Side chains at the interface of a minibinder and a bacterial nuclease-family protein

The surface covered by the binder was a patch of helices and neighbouring loops on a bacterial protein of the PD-(D/E)XK nuclease superfamily. The binder was a helical miniprotein of 64 residues. All structures and outcomes described here were computed, so they stand as plausible predictions that no measurement has checked.

Target sequence: MIQNEISYYEEFSKKFSQYLNTYLGDNYSVFYSCNKTLDFIIYDLEKQSGITIKEEGIYIPKLKVDIVFAIINPDKKVRLILIEAKYLNQLSLKDYSQLVGYLQVAKTIDLGLLLLIQKGMSSNKLSNDFQEIVRLKKLPMDWFIDMKKINEQYNFKTGIINYLPAGGIDWIDTADINGISSFEELAEILRM

Starting binder: MEEIFKSLPEEEQLAVLFNGYAVAAVVEEQDDERFKKAARDFLRKVIEKAPNKEKVKILLEQYL

Predicted starting complex, target first:
Amino acid sequence: MIQNEISYYEEFSKKFSQYLNTYLGDNYSVFYSCNKTLDFIIYDLEKQSGITIKEEGIYIPKLKVDIVFAIINPDKKVRLILIEAKYLNQLSLKDYSQLVGYLQVAKTIDLGLLLLIQKGMSSNKLSNDFQEIVRLKKLPMDWFIDMKKINEQYNFKTGIINYLPAGGIDWIDTADINGISSFEELAEILRM
Amino acid sequence: MEEIFKSLPEEEQLAVLFNGYAVAAVVEEQDDERFKKAARDFLRKVIEKAPNKEKVKILLEQYL
Repeated sequence: MIQNEISYYEEFSKKFSQYLNTYLGDNYSVFYSCNKTLDFIIYDLEKQSGITIKEEGIYIPKLKVDIVFAIINPDKKVRLILIEAKYLNQLSLKDYSQLVGYLQVAKTIDLGLLLLIQKGMSSNKLSNDFQEIVRLKKLPMDWFIDMKKINEQYNFKTGIINYLPAGGIDWIDTADINGISSFEELAEILRM
Repeated sequence: MEEIFKSLPEEEQLAVLFNGYAVAAVVEEQDDERFKKAARDFLRKVIEKAPNKEKVKILLEQYL
């Protein structure tokens, strides 16, 4: 982990918070925690919010993660977003696979985002193997079998975003694989 | 090993890579054997349901 990548976590998180506040409004509370194992992140988020997040009987892995957001609605319901960040020119199938792997074992997490922190001005933000998944319009784990039965235990939605430092946050459109492709869609999911 | 991989249809090749990377991420990052076991159990389910079960098992058993 290089100093430059970690400093981008806070910069991105502040901007992402601003977008969330704009789309959700004043009745929602937004908190984040970065660069810790998930158990420490959950503890940190509970301290920030004053709300209990860890439910009885839910196991929280000691998985090192980059960024987690806690969104608290007016009824005090908490939604957790895991964001895995890569400081790269492109995202690969391996990068997306890592996010999915984490979501499969971290049942406390409601949503997952794969974040490209752009090193340069590349027009090709997804590698060839990743573009192949988008072309096939299926997640690879759905291709072998009726993965609905297995995925019902690990029901989560994903999205892919990119952050241009000193610029803005954009969504990479992969909606064809049942992902999240905009702040409007993300806000709608968080309001449910 | 590469020859076995290349003998799979392209969709199965991608599924092998995807599921292998996903489980490896958990196994490499986690000290708790319960999580390693959960990731391995998931991988066993993937192998069990693969159309070409024997080839997929050979390619993925390194993560078990």

At the start, the binder's second helix set Phe18 among target Leu93, Tyr96, Ser97, Val100, Pro140 and Met141, while its third helix lay against target Tyr59, Pro61, Gln104 and Val105. Each design was made from, and compared with, the best one so far, called the template.

1. The binding outlook for L17G/F35W was likely negative. In the template, binder Leu17 on helix 2 had only grazed target Leu93, while binder Phe35 on helix 3 rested on target Tyr59, Pro61 and Val105. The new design could not be placed reliably. Glycine may have loosened its helix, or tryptophan may have been too bulky.

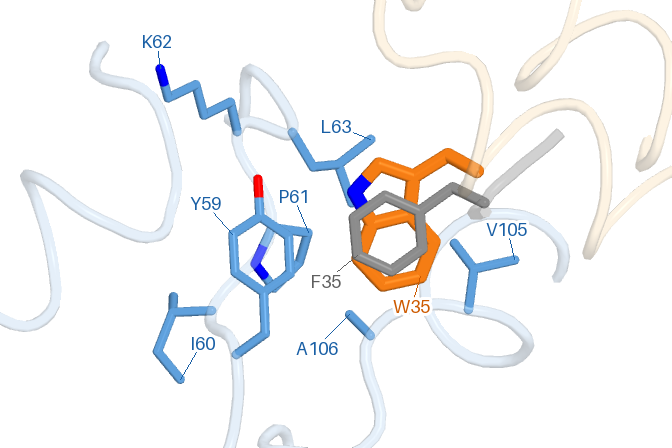
F35W, with the old side chain in gray, the new one in orange and target residues, including Tyr59, Pro61 and Val105, in blue. Each close-up shows one of several predicted models, with close polar atoms joined by dashes; the discussion ignores those that don't recur across predictions.

2. Against the target, A38I made for a far better predicted binder. Binder Ala38 on helix 3 had no lasting contact, whereas isoleucine reached target Val105, plausibly filling a gap with its branched, nonpolar side chain. Farther away, binder Pro51 settled against target Trp143. This design became the template.

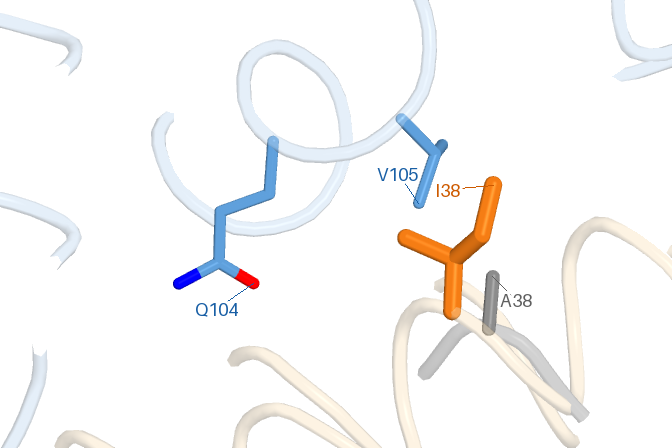
A38I beside target Gln104 and Val105.

3. The predicted effect of E11D/F35Y on binding was negative. On helix 2, binder Glu11 had brushed target Trp143, and the shorter aspartate met target Pro140 instead. Binder Tyr35 kept target Tyr59, Pro61 and Val105 but lost Ile60, and binder Tyr21 left target Ser97. The added hydroxyl may have suited this largely nonpolar site poorly, though neither replacement was tested alone.

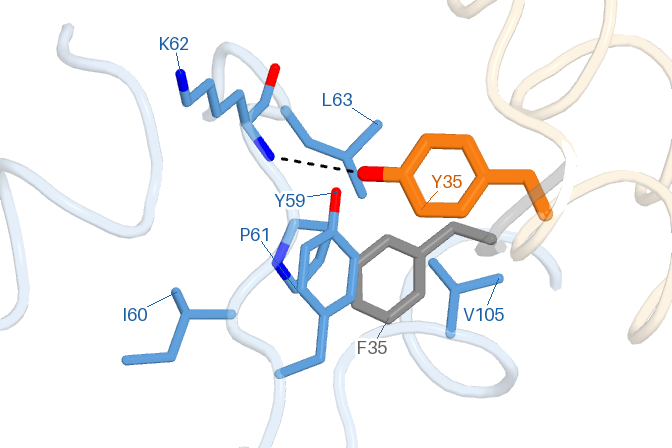
F35Y among target Tyr59, Ile60, Pro61 and Val105.

4. For E29T, the binding outlook was likely neutral. Binder Glu29 on helix 2 had donated its carboxylate's acceptor site to a hydrogen bond with target Tyr102, while threonine merely skimmed target Leu63. A new salt bridge between binder Glu10 and target Arg135 may have offset the loss. The template stayed as it was.

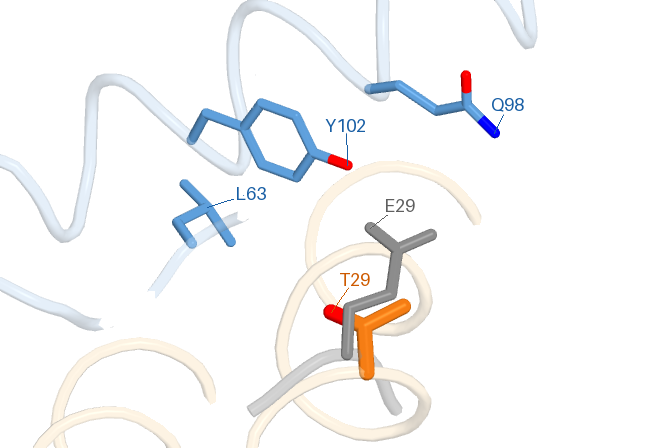
E29T near target Leu63, Gln98 and Tyr102.

5. F18Y/Y21Q made for a far worse predicted binder. On helix 2, binder Phe18 had nestled among target Leu93, Tyr96, Ser97 and Val100, with a backbone hydrogen bond to Ser97, and binder Tyr21 had lain on target Lys94 and Ser97. No dependable arrangement emerged afterwards. Burying a hydroxyl at 18 or removing the ring at 21 could each have spoiled the fit.

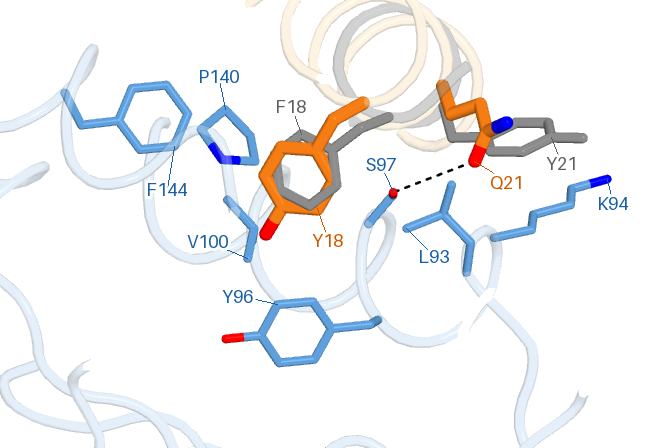
F18Y/Y21Q with target Leu93, Lys94, Tyr96, Ser97 and Val100.

6. The computed effect of A25F/V46Y on binding was strongly negative. Binder Ala25 on helix 2 had sat against target Gln98 and Tyr102, while binder Val46 on helix 3 had no regular partner. With both enlarged, the binder's position became uncertain. A ring in place of an already contacting methyl group suggested crowding at 25, but the tyrosine may also have contributed.

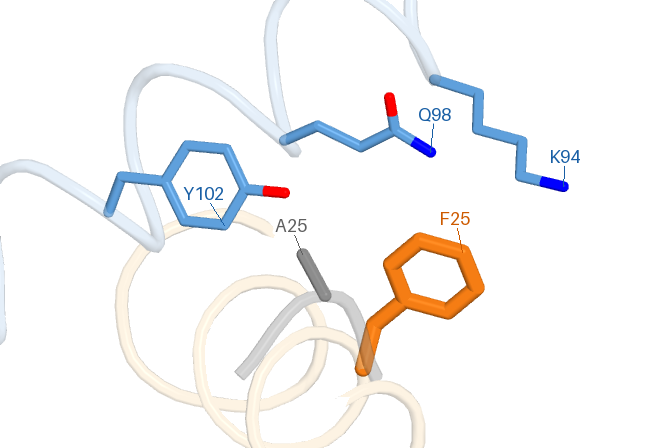
A25F facing target Lys94, Gln98 and Tyr102.

7. The binding outlook for E10K/F42N was likely positive. Binder Glu10 on helix 2 had held a negative charge near target Glu132, and lysine now lay against that residue, presumably relieving the repulsion. On helix 3, binder Phe42 had touched target Gln104, Met147 and Ile150, whereas asparagine offered Gln104 a hydrogen bond. Either change could have helped, and both entered the template.

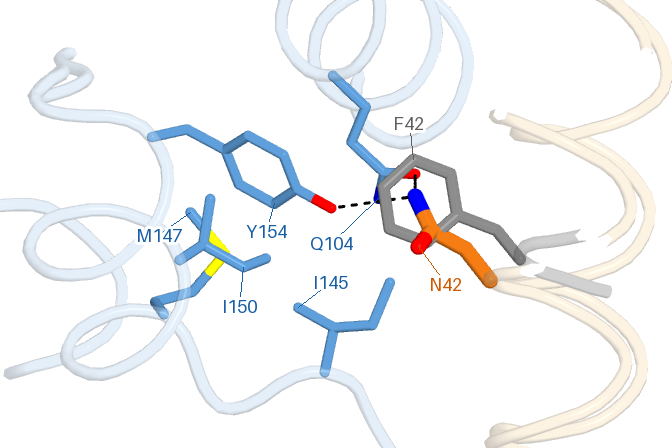
F42N with target Gln104, Met147 and Ile150.

8. Against the target, A15V/R34W made for a worse modelled binder. Binder position 15 on helix 2 still touched target Trp143, and position 34 on helix 3 still touched target Tyr59. Elsewhere, binder Asp32 gained a hydrogen bond to Tyr59, but binder Ala25 and Glu29 lost target Tyr102, and binder Phe35 lost target Ile60. The added bulk may have nudged the helices out of place.

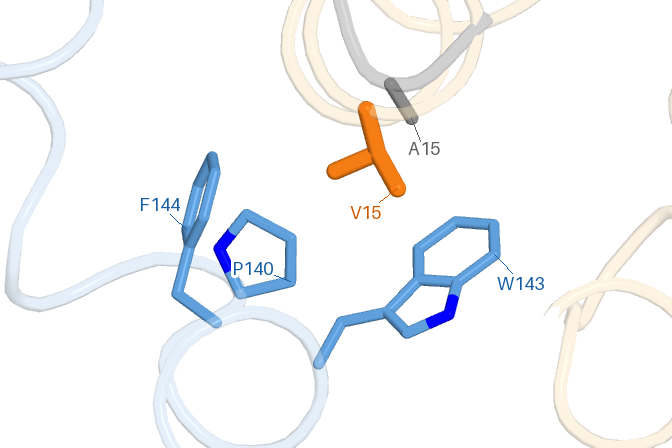
A15V beside target Pro140, Trp143 and Phe144.

9. The predicted effect of E11I/F35A on binding was strongly positive. Binder Ile11 met target Leu136 as glutamate had, now with a nonpolar side chain. Binder Ala35 gave up the ring's contacts with target Tyr59, Ile60, Pro61 and Val105, and its backbone hydrogen-bonded to Tyr59.

The whole binder shifted, perhaps because the smaller residue let it settle differently against that loop. Its Val26 moved from target Gly101 to Tyr102, and its Gln30 lay against target Lys64 and bonded to that residue's backbone. Hydrogen bonds from binder Phe18 to target Ser97 and from binder Glu29 to target Tyr102 were lost. Both replacements were carried forward.

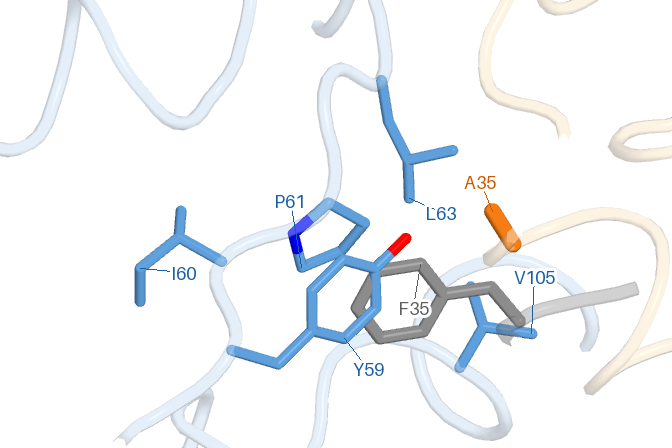
F35A among target Tyr59, Ile60, Pro61 and Val105.

10. For A22I, the binding outlook was likely neutral. Binder Ala22 on helix 2 had touched target Ser97, and isoleucine also reached Val100. Binder Ala35 gained target Val105, but binder Phe18 lost target Val100 and binder Val26 lost target Tyr102. The packing seemed merely redistributed, and the template was kept.

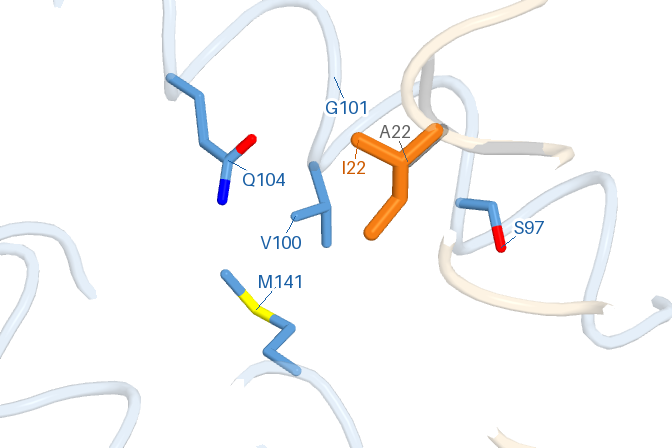
A22I near target Ser97, Val100 and Gly101.

11. E12W made for an essentially unchanged predicted binder. Binder Glu12 on helix 2 had leaned on target Trp143, and tryptophan did the same. The large ring found no further partner, which may explain why it added nothing.

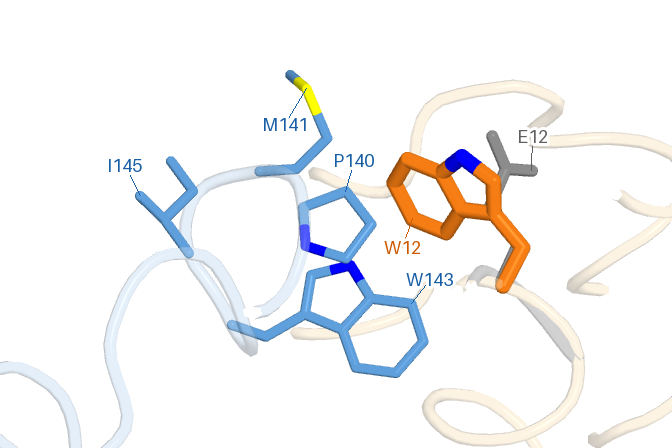
E12W beside target Pro140, Met141 and Trp143.

12. The expected effect of I11E/A15F on binding was neutral. Binder Glu11 kept target Leu136, while binder Phe15 kept target Trp143 but lost Pro140. Trp143 exchanged binder Val46, Ala50 and Pro51 for binder Phe18. Meanwhile Val46 found target Ile145, and binder Lys45 formed a salt bridge with target Asp146. Gains and losses apparently balanced.

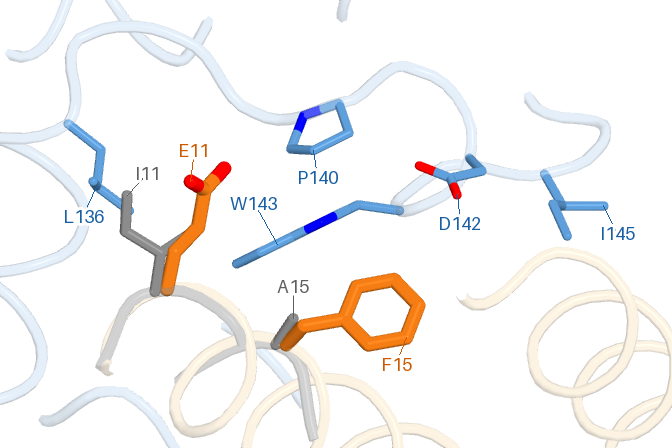
I11E/A15F with target Leu136, Pro140 and Trp143.

13. The binding outlook for E12Y/D32N was likely very negative. Binder Tyr12 stayed on target Trp143. In the loop between helices 2 and 3, binder Asp32 had hydrogen-bonded to target Tyr59 and to the backbone of target Lys62, while also resting against that lysine. Asparagine kept only the Tyr59 bond. Binder Ala35 lost its own bond to Tyr59 and binder Val56 left target Trp143, although binder Val46 gained target Phe144. Since position 12 had tolerated tryptophan, suspicion fell on the lost carboxylate at 32, a strong hydrogen-bond acceptor.

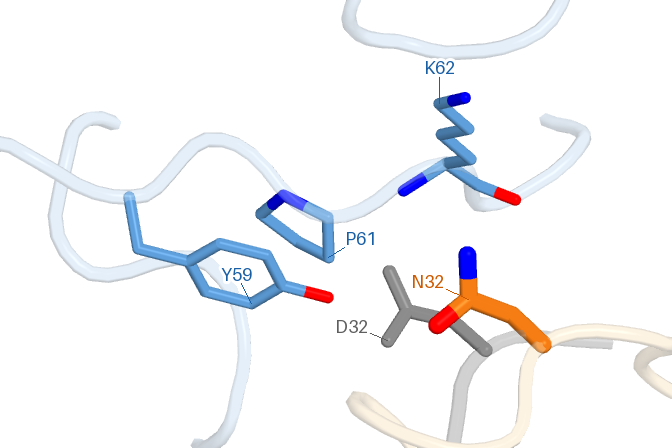
D32N against target Tyr59, Pro61 and Lys62.

14. Against the target, A39I/K49R made for about the same predicted binder. On helix 3, binder Ala39 had scarcely reached target Val105, whereas isoleucine engaged Gly101, Gln104 and Val105. Binder Asp32 gained target Pro61, binder Ala35 gained Val105, and binder Asn42 regained its hydrogen bond to Gln104. However, binder Arg49 did not keep lysine's salt bridge to target Asp142, possibly cancelling those gains.

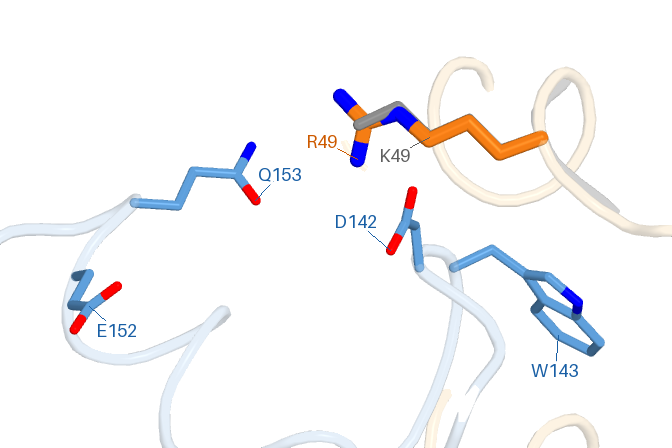
K49R near target Asp142 and Trp143.

15. The modelled effect of I11E/K49N on binding was neutral. Binder Glu11 again held target Leu136, while binder Asn49 lost the salt bridge to target Asp142 and only grazed Ile150. Binder Val46, Ala50 and Pro51 left target Trp143, with Pro51 moving to target Phe144. The salt bridge thus seemed dispensable, although the contacts did not explain why the losses cost so little.

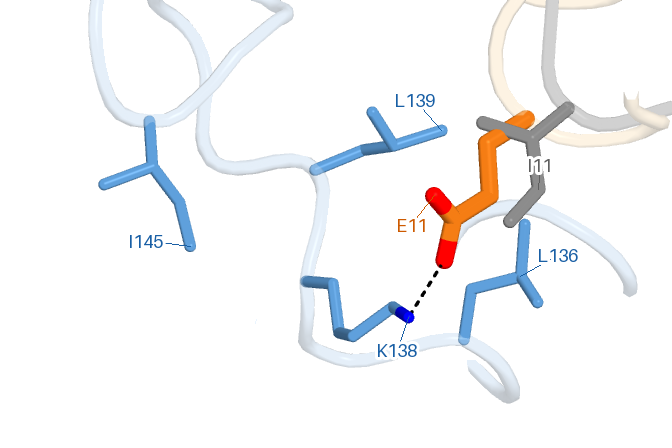
I11E beside target Leu136, Lys138 and Leu139.

16. For A35L, the binding outlook was likely negative. Binder Leu35 reached target Pro61, Leu63 and Val105 but lost alanine's backbone hydrogen bond to target Tyr59, and binder Ile38 also left Tyr59. A salt bridge from binder Asp31 to target Lys64 and contact between binder Val46 and target Phe144 did not compensate. Bulk at 35 appeared to disturb the fit around Tyr59, and the template retained alanine.

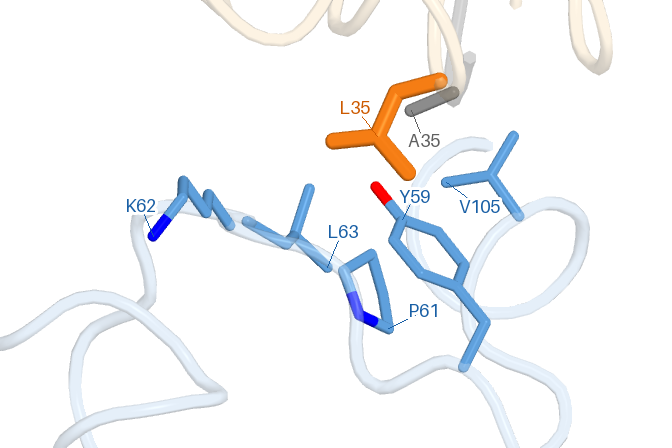
A35L among target Tyr59, Pro61, Leu63 and Val105.

17. I11V/A15G left predicted binding about unchanged. Binder Val11 kept target Leu136 and added Phe144, while binder Gly15 only skimmed target Pro140 and Trp143, where alanine had rested. Binder Phe18 gained target Leu139. These new nonpolar contacts may have made up for the missing methyl group.

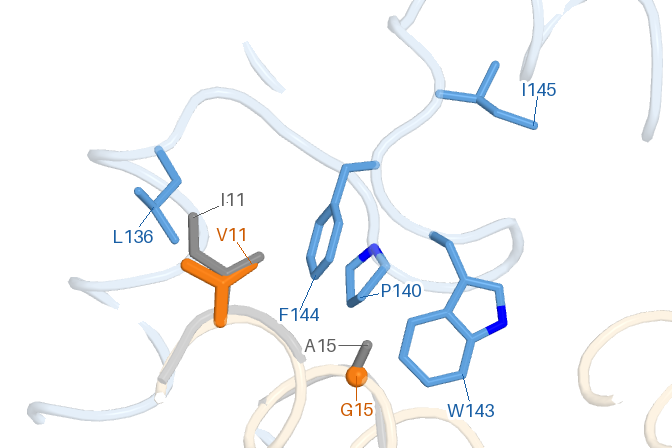
I11V/A15G with target Leu136, Pro140, Trp143 and Phe144.

The best overall was design 9, which carried E10K/E11I/F35A/A38I/F42N and was predicted to bind far better than the start, with a confidently modelled interface.

Final binder: MEEIFKSLPKIEQLAVLFNGYAVAAVVEEQDDERAKKIARDNLRKVIEKAPNKEKVKILLEQYL

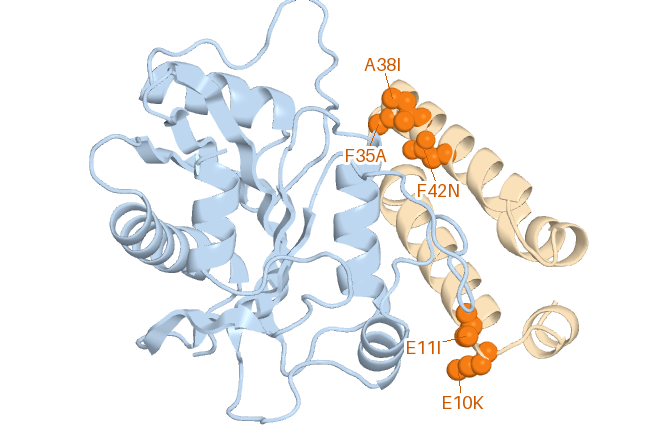
The whole final complex, with the target in pale blue, the binder in pale orange and the side chains that differ from the start as orange spheres.

On the binder's helix 3, the predictions favored a branched nonpolar residue at 38 against target Val105, and a small one at 35 with its backbone bonded to target Tyr59. Single replacements supported both. In the preceding loop they favored binder Asp32 beside target Tyr59 and Lys62, with binder Gln30 reaching target Lys64. On helix 2 they favored keeping binder Phe18 and Tyr21 around target Ser97, and a small residue at 25, although that evidence, like the evidence for Asp32, came from paired replacements. Binder Lys10 and Asn42 were favored as a pair, but neither held a steady contact in the final complex.

Binder positions 11, 12, 15, 22, 39 and 49 each accepted another side chain with little predicted change. The predictions argued against bulk at 35 and, less directly, against large rings at 25 or 34, more polar replacements at 18 and 21, loss of the carboxylate at 32, and a negative charge at 10 facing target Glu132.